Designing a minibinder for a bacterial GNAT family protein

The target is a bacterial GNAT family protein.

Target sequence: MPASIVPSLPDTLPARLRPLRTDDAAAWSRYLSLPGVIEHTSWGDISEHALRQQIARYMPGGPDQRWALADAEDGLIGTIGLNGIDLLHRCAELAYDLDPHWQGQGLATHAARAVLDWGHAVRRLVRIQATVLDSNARSIAVLERLGMQREGLLHAYRHVRGHPRNFWLFAHLEGAVTPRPLKHNCDR

Starting binder: MDYEKVYKSLNEEQQKEFIKLMEKEEKLEEKYGVTVEDIYKNAKKFDDIPEEVFKYTDERNEWFAENV

Co-folded model of the target and the binder:
């Protein structure tokens, strides 16, 4: 079945998804630069210059696809997408960020649900994962609300601003595959 | 991306728009002597990507999002 080229959000939300534009880099850099915003993320270079080049490298049909989350004035308030789209193994990784002034309205959760549905239906992905710093409670809560399965802790998975850091691995499987219950401190 | 496969999937009006878009890309590649992809692959090693390359990229990506 053909699906929308751009994932849709419910009309009741104060935002919509659209293609990223290189001029979005200014707003993107601005909210990522706010105090504390990237503290619990894997972001490195968030300068407008670096982000502009990153936006330009997102090609339709390429291995990385990212959309702007835009307000009623078409201004960038967040981004969301799929990295490392692998059509042979039918998997990708979810990544997103949101301007902190727009938090608390369910936008990240709704956008992520739309992108997960798009990835499974349009790109025929079986598995969409997310890796998140173990200290990033906000993103962990979003992934749990999406019903993603926490699969484990990846020790020293990635260097973040000069230091190796631990990440939680989450996954969402096609067709609402029944996830195994996550066992808490299962030492007995 | 397989541009020939994309082209064959388009209706007549979209095909005309796609050709115009590819002509813009070709002119940029002639001007700079490398592909647009190569310009971006080497961006970390160079100070500036030309503004017209950014503008073309936005136009291409928006067109693809609406038509492909």
């Amino acid at each position: 079945m053909p699906a929308s080229i751009v994932p849709s959000l419910p009309d009741t939300l104060p935002a919509r998804l659209r293609p990223l534009r290189t001029d979005d880099a200014a707003a993107w850099s601005r909210y990522l630069s706010l105090p504390g915003v990237i503290e619990h993320t894997s972001w490195g270079d968030i300068s407008e210059h670096a982000l502009r080049q990153q936006i330009a490298r997102y090609m339709p049909g390429g291995p990385d696809q990212r959309w702007a989350l835009a307000d009623a004035e078409d201004g960038l308030i967040g981004t969301i997408g799929l990295n490392g789209i692998d059509l042979l193994h039918r998997c990708a990784e979810l990544a997103y960020d949101l301007d902190p002034h727009w938090q608390g309205q369910g936008l990240a959760t709704h956008a992520a649900r739309a992108v997960l549905d798009w990835g499974h239906a349009v790109r025929r992905l079986v598995r969409i994962q997310a890796t998140v710093l173990d200290s990033n409670a906000r993103s962990i809560a979003v992934l749990e609300r999406l019903g993603m399965q926490r699969e484990g802790l990846l020790h020293a998975y990635r260097h973040v601003r000069g230091h190796p850091r631990n990440f939680w691995l989450f996954a969402h499987l096609e067709g609402a595959v029944t996830p195994r219950p996550l066992k808490h401190n299962c030492d007995r | 991306m397989d541009y020939e496969k994309v082209y064959k999937s388009l209706n007549e009006e979209q095909q005309k728009e796609f050709i115009k878009l590819m002509e813009k890309e070709e002119k940029l590649e002639e001007k700079y002597g490398v592909t647009v992809e190569d310009i971006y692959k080497n961006a970390k090693k160079f100070d500036d990507i030309p503004e017209e390359v950014f503008k073309y990229t936005d136009e291409r990506n928006e067109w693809f999002a609406e038509n492909v």

All structures and changes in binding described here are computed predictions, not measurements.

1. The first variant is Glu30→Lys + Lys44→Gly + Thr57→Arg + Asn61→Met. In the starting binder, Thr57 touches target Ala56, Asn61 meets target Pro60 and hydrogen-bonds to the Tyr58 backbone, and the other two make no lasting contact. Is the variant predicted to bind more strongly or more weakly? Result: More strongly, and it becomes the baseline. Binder Arg57 hydrogen-bonds to the target backbone at Leu20, Ile55 and Tyr58, Met61 lies against target Pro19, Met59 and Pro60, and the Gly44 backbone bonds to target Gln53. Arginine's reach plausibly helps, though no mutation is tested alone.

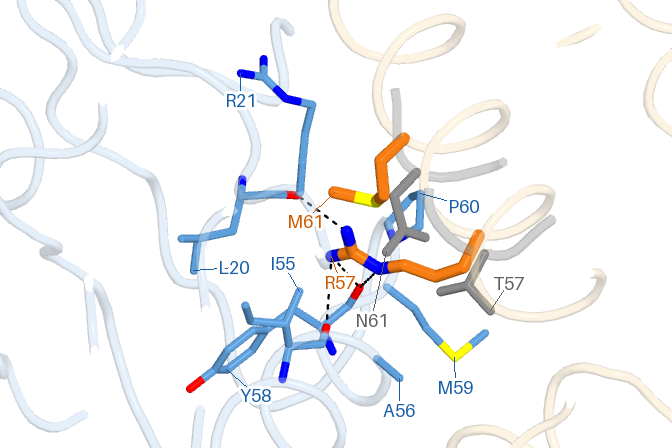
Asn61→Met and Thr57→Arg near target Leu20, Ile55, Tyr58 and Pro60, with old side chains gray, new ones orange and target residues blue. Each close-up shows one of several predicted models, with close polar atoms joined by dashes; a bond that most other predictions lack is treated as absent in the text.

2. Binder Glu37 touches target Met59, Ala43 meets target Gln53 and Arg57, and Gly44 and Ile49 also contact that glutamine. How does Glu37→Ile + Ala43→Asn + Gly44→Thr + Ile49→Glu rate as a change to binding? Result: Very harmful, the prediction suggests. The variant cannot be placed reliably on the target. Losing small residues and a hydrophobic one may reshape the binder's loop, but the cause is uncertain.

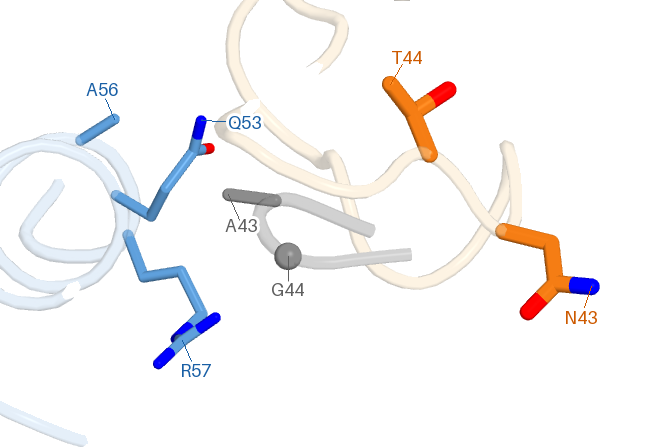
Ala43→Asn and Gly44→Thr, overlaid on the baseline's pose, beside target Gln53, Ala56 and Arg57.

3. Binder Tyr40 rests on target Ala56 and Met59, Ala43 on target Gln53 and Arg57, and Asp58 on target Arg21 and Thr22, hydrogen-bonding to the latter. What does Tyr40→Thr + Ala43→Gly + Asp58→Glu do to the interaction? Result: It greatly loosens the predicted interaction, leaving no trustworthy arrangement. Two mutations remove packing surface, and the longer glutamate may fit poorly against Thr22; any could be responsible.

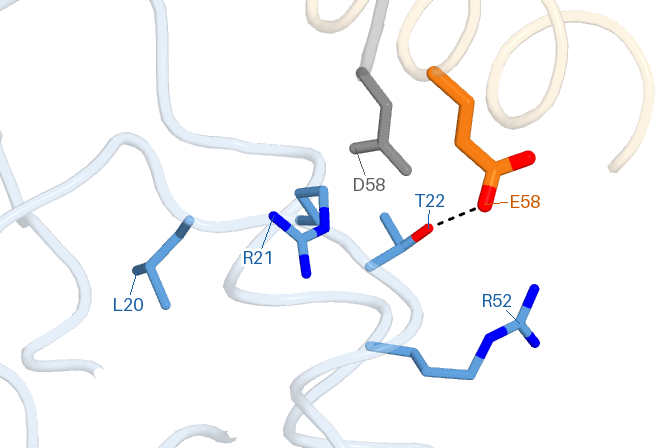
Asp58→Glu beside target Leu20, Arg21, Thr22 and Arg52.

4. Ser9, in the binder's first helix, has no stable contact with the target. Does Ser9→Met make a stronger binder or a weaker one? Result: Neither; predicted binding is about equal, and the baseline stays. Met9 also finds no partner, which probably explains the indifference, although binder Glu62 now touches target Pro19.

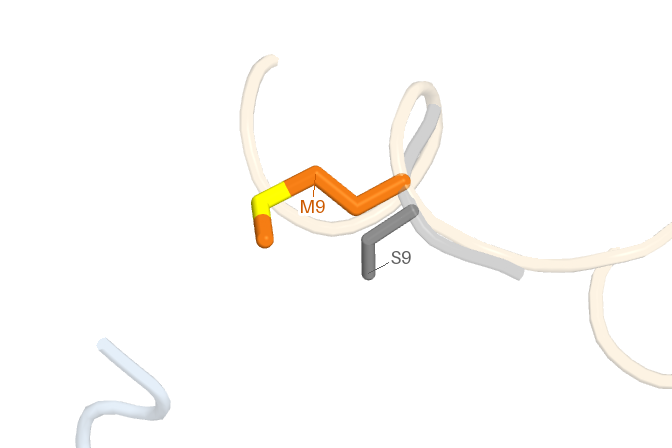
Ser9→Met, with no target residue near enough to draw.

5. Binder Arg57, in helix 4, lies against target Ile55 and Ala56 while bonding to the backbone of Leu20, Ile55 and Tyr58. How does Arg57→Lys rate? Result: Most likely harmful to modelled binding. Lysine keeps the Ile55 and Tyr58 bonds but loses the Leu20 bond and the packing against Ile55, and binder Ala43 parts from target Gln53. Positive charge alone seems insufficient: arginine's broad guanidinium group can bridge carbonyls that a single amine struggles to span.

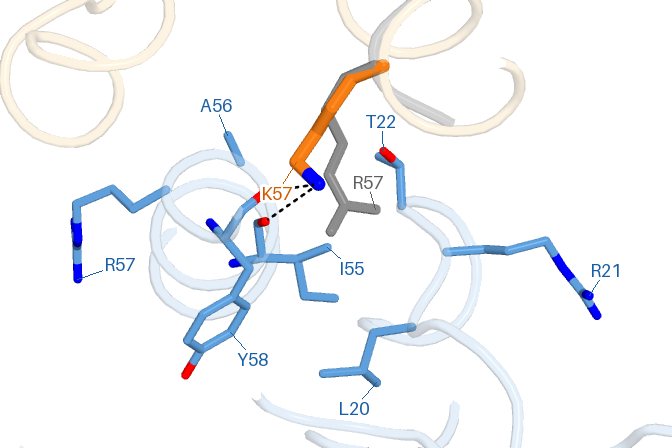
Binder Arg57→Lys among target Leu20, Ile55, Ala56 and Tyr58.

6. Phe54, in the binder's fourth helix, sits against target Thr22, Arg52 and Ala56. What does Phe54→Tyr do to the interaction? Result: It tightens the computed interaction and joins the baseline. Tyrosine keeps the same partners, while the backbone of binder Phe46 gains a hydrogen bond to target Gln53. A hydroxyl may suit this partly polar patch, but the ring's unchanged contacts do not explain the gain.

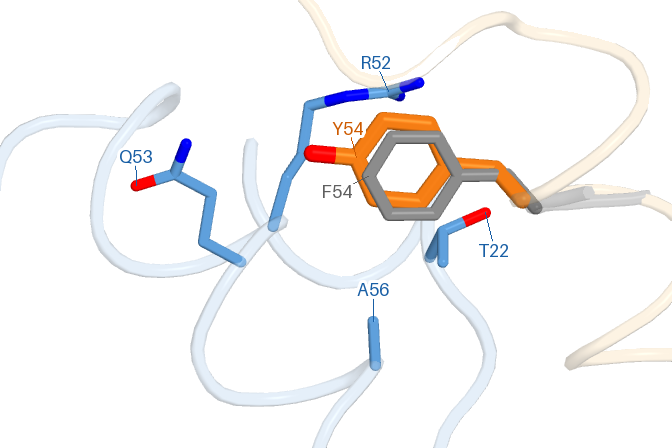
Phe54→Tyr beside target Thr22, Arg52, Gln53 and Ala56.

7. Binder Gly44 grazes target Arg57, the binder's own Arg57 bonds to the target backbone, and Phe64 covers target Pro60. Is Gly44→Gln + Arg57→Trp + Phe64→Tyr stronger or weaker than the baseline? Result: Far weaker in the prediction, with no dependable binding geometry. A rigid, bulky tryptophan probably cannot reproduce arginine's hydrogen bonds, though the other mutations may contribute.

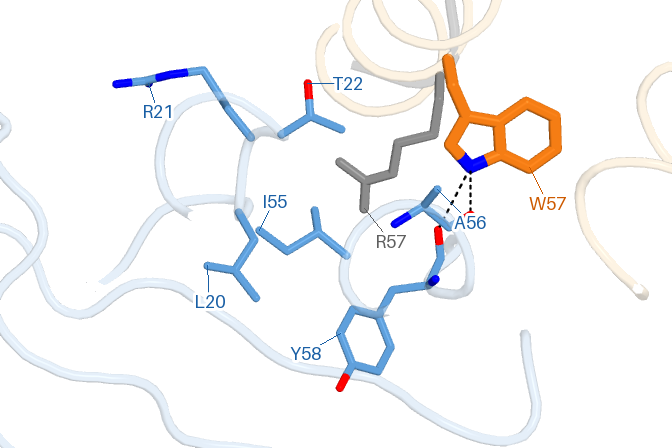
Binder Arg57→Trp near target Leu20, Ile55, Ala56 and Tyr58.

8. Binder Glu37 brushes target Met59, the Phe46 backbone bonds to target Gln53, Asp58 bonds to target Thr22, and Ala65 nestles against target Ile5 and Pro19. How does Glu37→Lys + Phe46→Ile + Asp58→Glu + Ala65→Glu rate? Result: Severely harmful to expected binding, and the binder's position becomes uncertain. Glu65 would bring charge to a nonpolar patch. Glu58 again accompanies a large loss, although neither is isolated.

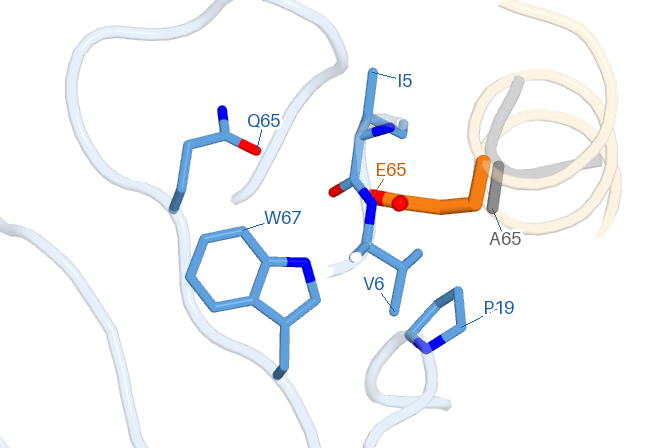
Ala65→Glu, overlaid on the baseline's pose, near target Ile5, Val6 and Pro19.

9. Binder Ala43 contacts target Gln53 and Arg57, Ala65 contacts target Ile5 and Pro19, and the terminal Val68 skims target Pro2, Ala3 and Ser4. What does Ala43→Ile + Ala65→Ser + Val68→Leu do to the interaction? Result: It loosens it, by prediction. Ile43 and Ser65 retain those partners, Leu68 lightly meets Pro2 and Ala3, and binder Tyr40 gains target Arg57. Branched isoleucine might strain the loop, but the contacts offer no clear explanation.

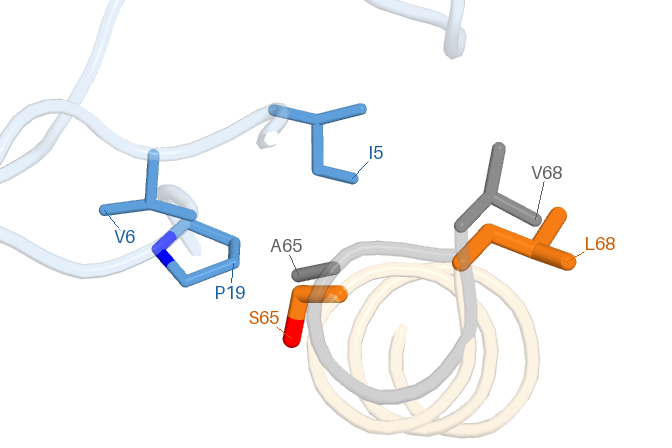
Ala65→Ser and Val68→Leu with target Ile5, Val6 and Pro19.

10. Binder Glu37 just reaches target Met59, Phe46 bonds through its backbone to target Gln53, and Arg57 bridges target Leu20, Ile55 and Tyr58. Does Glu37→Lys + Phe46→Leu + Arg57→Val give a stronger binder or a weaker one? Result: A weaker one, as modelled. Val57 touches only target Ala56, Lys37 has no regular partner, and binder Tyr40, Tyr54 and Met61 each lose some packing. New backbone bonds from Leu46 to target His49 and Lys45 to target Gln53 apparently cannot compensate.

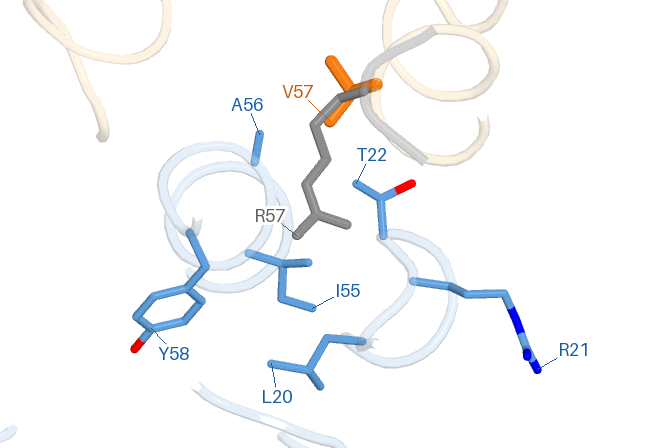
Binder Arg57→Val near target Leu20, Ile55, Ala56 and Tyr58.

11. Binder Tyr40 lies on target Ala56 and Met59, Tyr54 on target Thr22, Arg52 and Ala56, and Phe64 on target Pro60; Lys41 makes no lasting contact. How does Tyr40→Arg + Lys41→Ile + Tyr54→Ile + Phe64→Arg rate? Result: Predicted to be very harmful, with no credible bound arrangement. Removing these aromatic rings together probably strips away much of the packing surface, though their separate contributions are unknown.

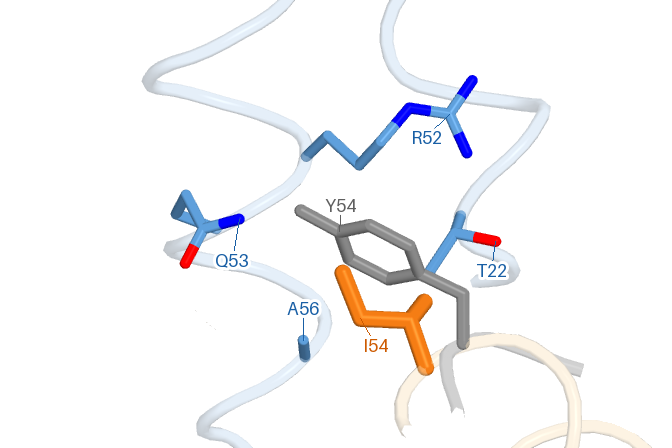
Tyr54→Ile beside target Thr22, Arg52, Gln53 and Ala56.

12. Binder Tyr54 touches the target's positively charged Arg52, as well as Thr22 and Ala56. What does Tyr54→Glu do to the interaction? Result: It loosens the modelled interaction. Glu54 keeps Thr22 and forms a salt bridge with Arg52, but loses Ala56. Binder Glu51 gives up its own bridge to Arg52, and Ala43 and Phe46 lose contacts with target Gln53. The mutation seems merely to relocate a salt bridge at the cost of aromatic packing.

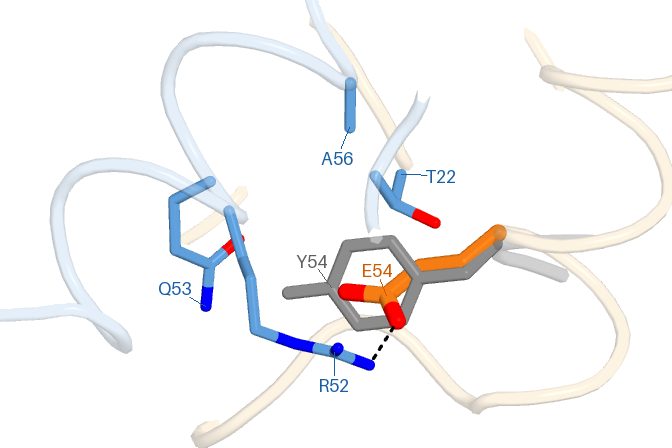
Tyr54→Glu with target Thr22, Arg52, Gln53 and Ala56.

13. Binder Ser9 still lacks a steady target partner. With Tyr54 in the baseline, is Ser9→Met stronger or weaker? Result: Neither; computed binding is equivalent, and serine stays. Met9 remains off the interface. The backbone bond from binder Phe46 to target Gln53 disappears, suggesting that it matters little.

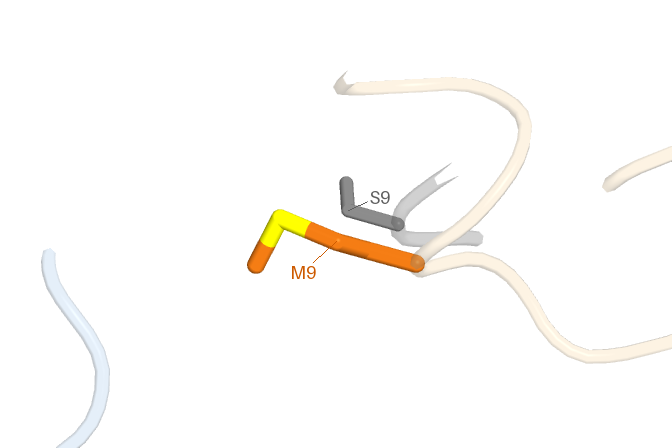
Ser9→Met, with no target residue within drawing distance.

14. Binder Glu29 in helix 2 and Asp38 in helix 3 have no persistent target contacts, while Ala65 in helix 4 touches target Ile5 and Pro19. How does Glu29→Asp + Asp38→Glu + Ala65→Ser rate? Result: Most likely beneficial to predicted binding, and all three are carried forward. Asp29 and Glu38 stay off the interface, and Ser65 keeps only Ile5. These contacts do not account for the improvement.

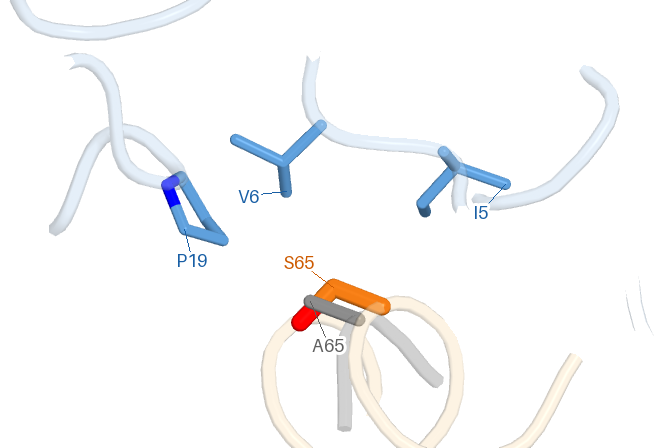
Ala65→Ser near target Ile5, Val6 and Pro19.

15. In this baseline, too, binder Ser9 makes no sustained contact. What does Ser9→Met do to the interaction now? Result: Nothing notable; the predicted interaction holds, and the baseline is unchanged. Methionine reaches target Pro2 this time, but touching a possibly mobile chain end seems to be worth little.

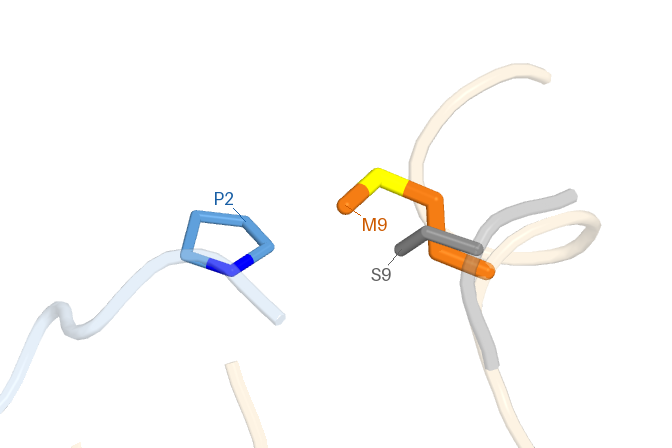
Ser9→Met beside target Pro2.

16. Binder Glu37 grazes target Met59, Ala43 touches target Gln53 and bonds through its backbone to target Arg57, and Asp47 has no steady partner. The binder's Arg57 holds the target backbone. Is Glu37→Asp + Ala43→Ile + Asp47→Thr + Arg57→Lys stronger or weaker? Result: Much weaker, as computed. Lys57 keeps its bond to target Ile55 but not those to Leu20 or Tyr58. Asp37 rests on target Met59, while Ile43 loses the backbone bond and reaches target Ala56, which binder Tyr40 leaves. Lysine was already unfavorable alone, and crowding by isoleucine may compound the loss.

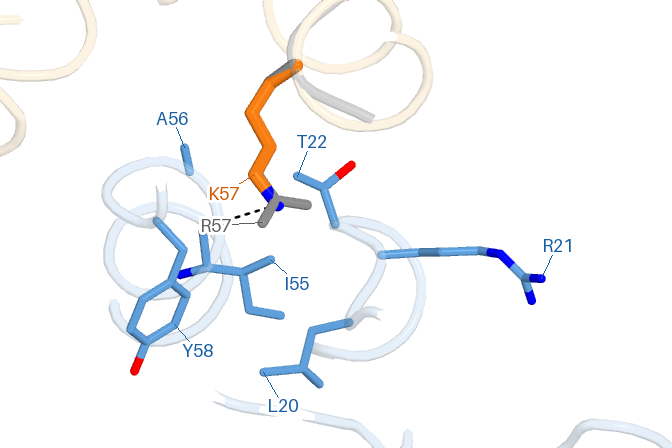
Binder Arg57→Lys beside target Leu20, Ile55, Ala56 and Tyr58.

17. Binder Gly44 brushes target Gln53 and Arg57, Met61 lies along target Tyr58, Met59 and Pro60, Ser65 touches target Ile5, and Glu38 is off the interface. How does Glu38→Asp + Gly44→Glu + Met61→Asn + Ser65→Ala rate? Result: Neutral, in the prediction, so none is adopted. Glu44 forms a salt bridge with target Arg57, Asn61 bonds to the Tyr58 backbone and touches Pro60, and Ala65 meets target Pro19. Polar gains may offset lost packing.

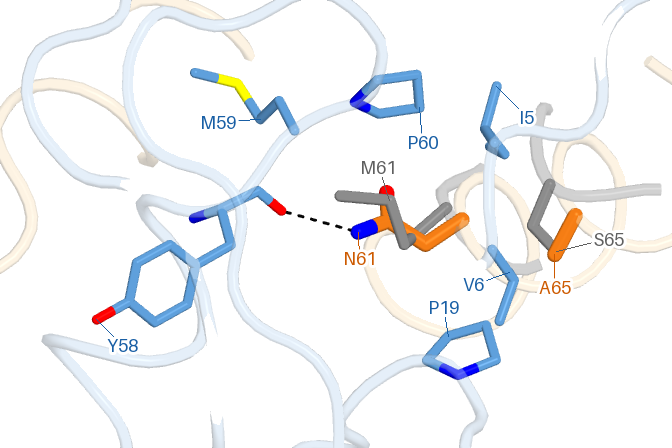
Met61→Asn and Ser65→Ala near target Ile5, Pro19, Tyr58, Met59 and Pro60.

18. Lys45, in the binder's loop, has no regular target partner. What does the charge reversal Lys45→Glu do to the interaction? Result: Nothing notable; the modelled interaction holds, and lysine stays. Glu45 finds no partner either, so charge here probably matters little. Nearby, binder Ala43 trades packing against target Arg57 for a backbone bond to target Gln53.

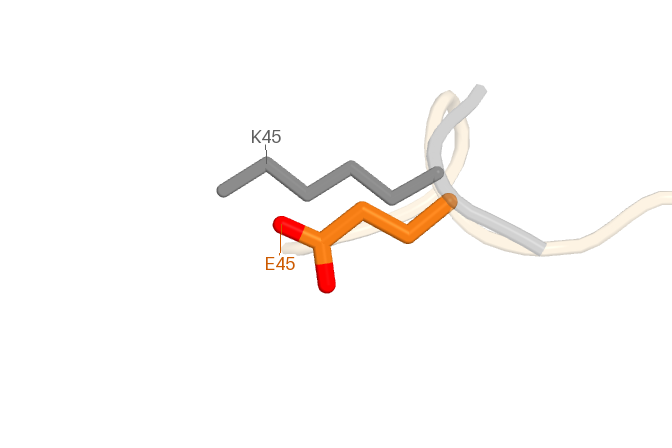
Lys45→Glu, with no target residue close enough to show.

The best design is variant 14, predicted to bind far better than the start. It carries Glu29→Asp + Glu30→Lys + Asp38→Glu + Lys44→Gly + Phe54→Tyr + Thr57→Arg + Asn61→Met + Ala65→Ser.

Final binder: MDYEKVYKSLNEEQQKEFIKLMEKEEKLDKKYGVTVEEIYKNAGKFDDIPEEVYKYRDERMEWFSENV

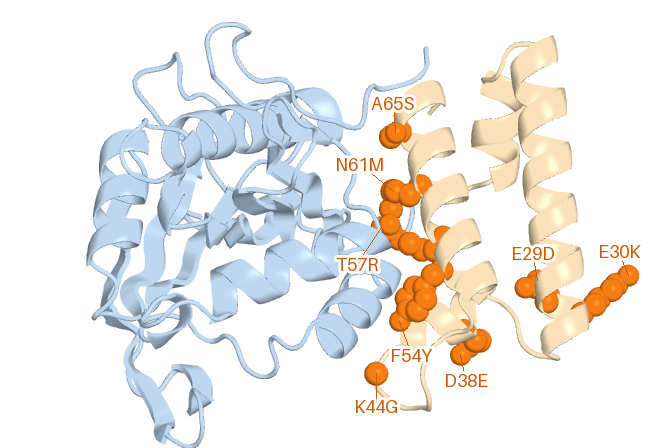
The whole final complex, with the target pale blue, the binder pale orange and side chains that differ from the start as orange spheres.

The predictions favor an interface carried mainly by the binder's fourth helix. The clearest preferences are arginine at 57, bonding to the backbone of target Leu20, Ile55 and Tyr58, and an aromatic ring at 54, preferably tyrosine, against target Thr22, Arg52 and Ala56. Binder Glu51 already supplies a salt bridge to that Arg52.

Less directly, combined mutations support keeping binder Asp58 at target Thr22, Tyr40 over target Ala56 and Met59, Phe64 on target Pro60, and a small Ala43 beside target Gln53 and Arg57. Binder position 61 appears to accept methionine or asparagine, and 65 alanine or serine.

The predictions argue against lysine at binder position 57 and glutamate at 54. More tentatively, they disfavor valine or tryptophan at 57, isoleucine at 43, and glutamate at 58 or 65. The peripheral mutations tried at 9 and 45 offer no expected gain.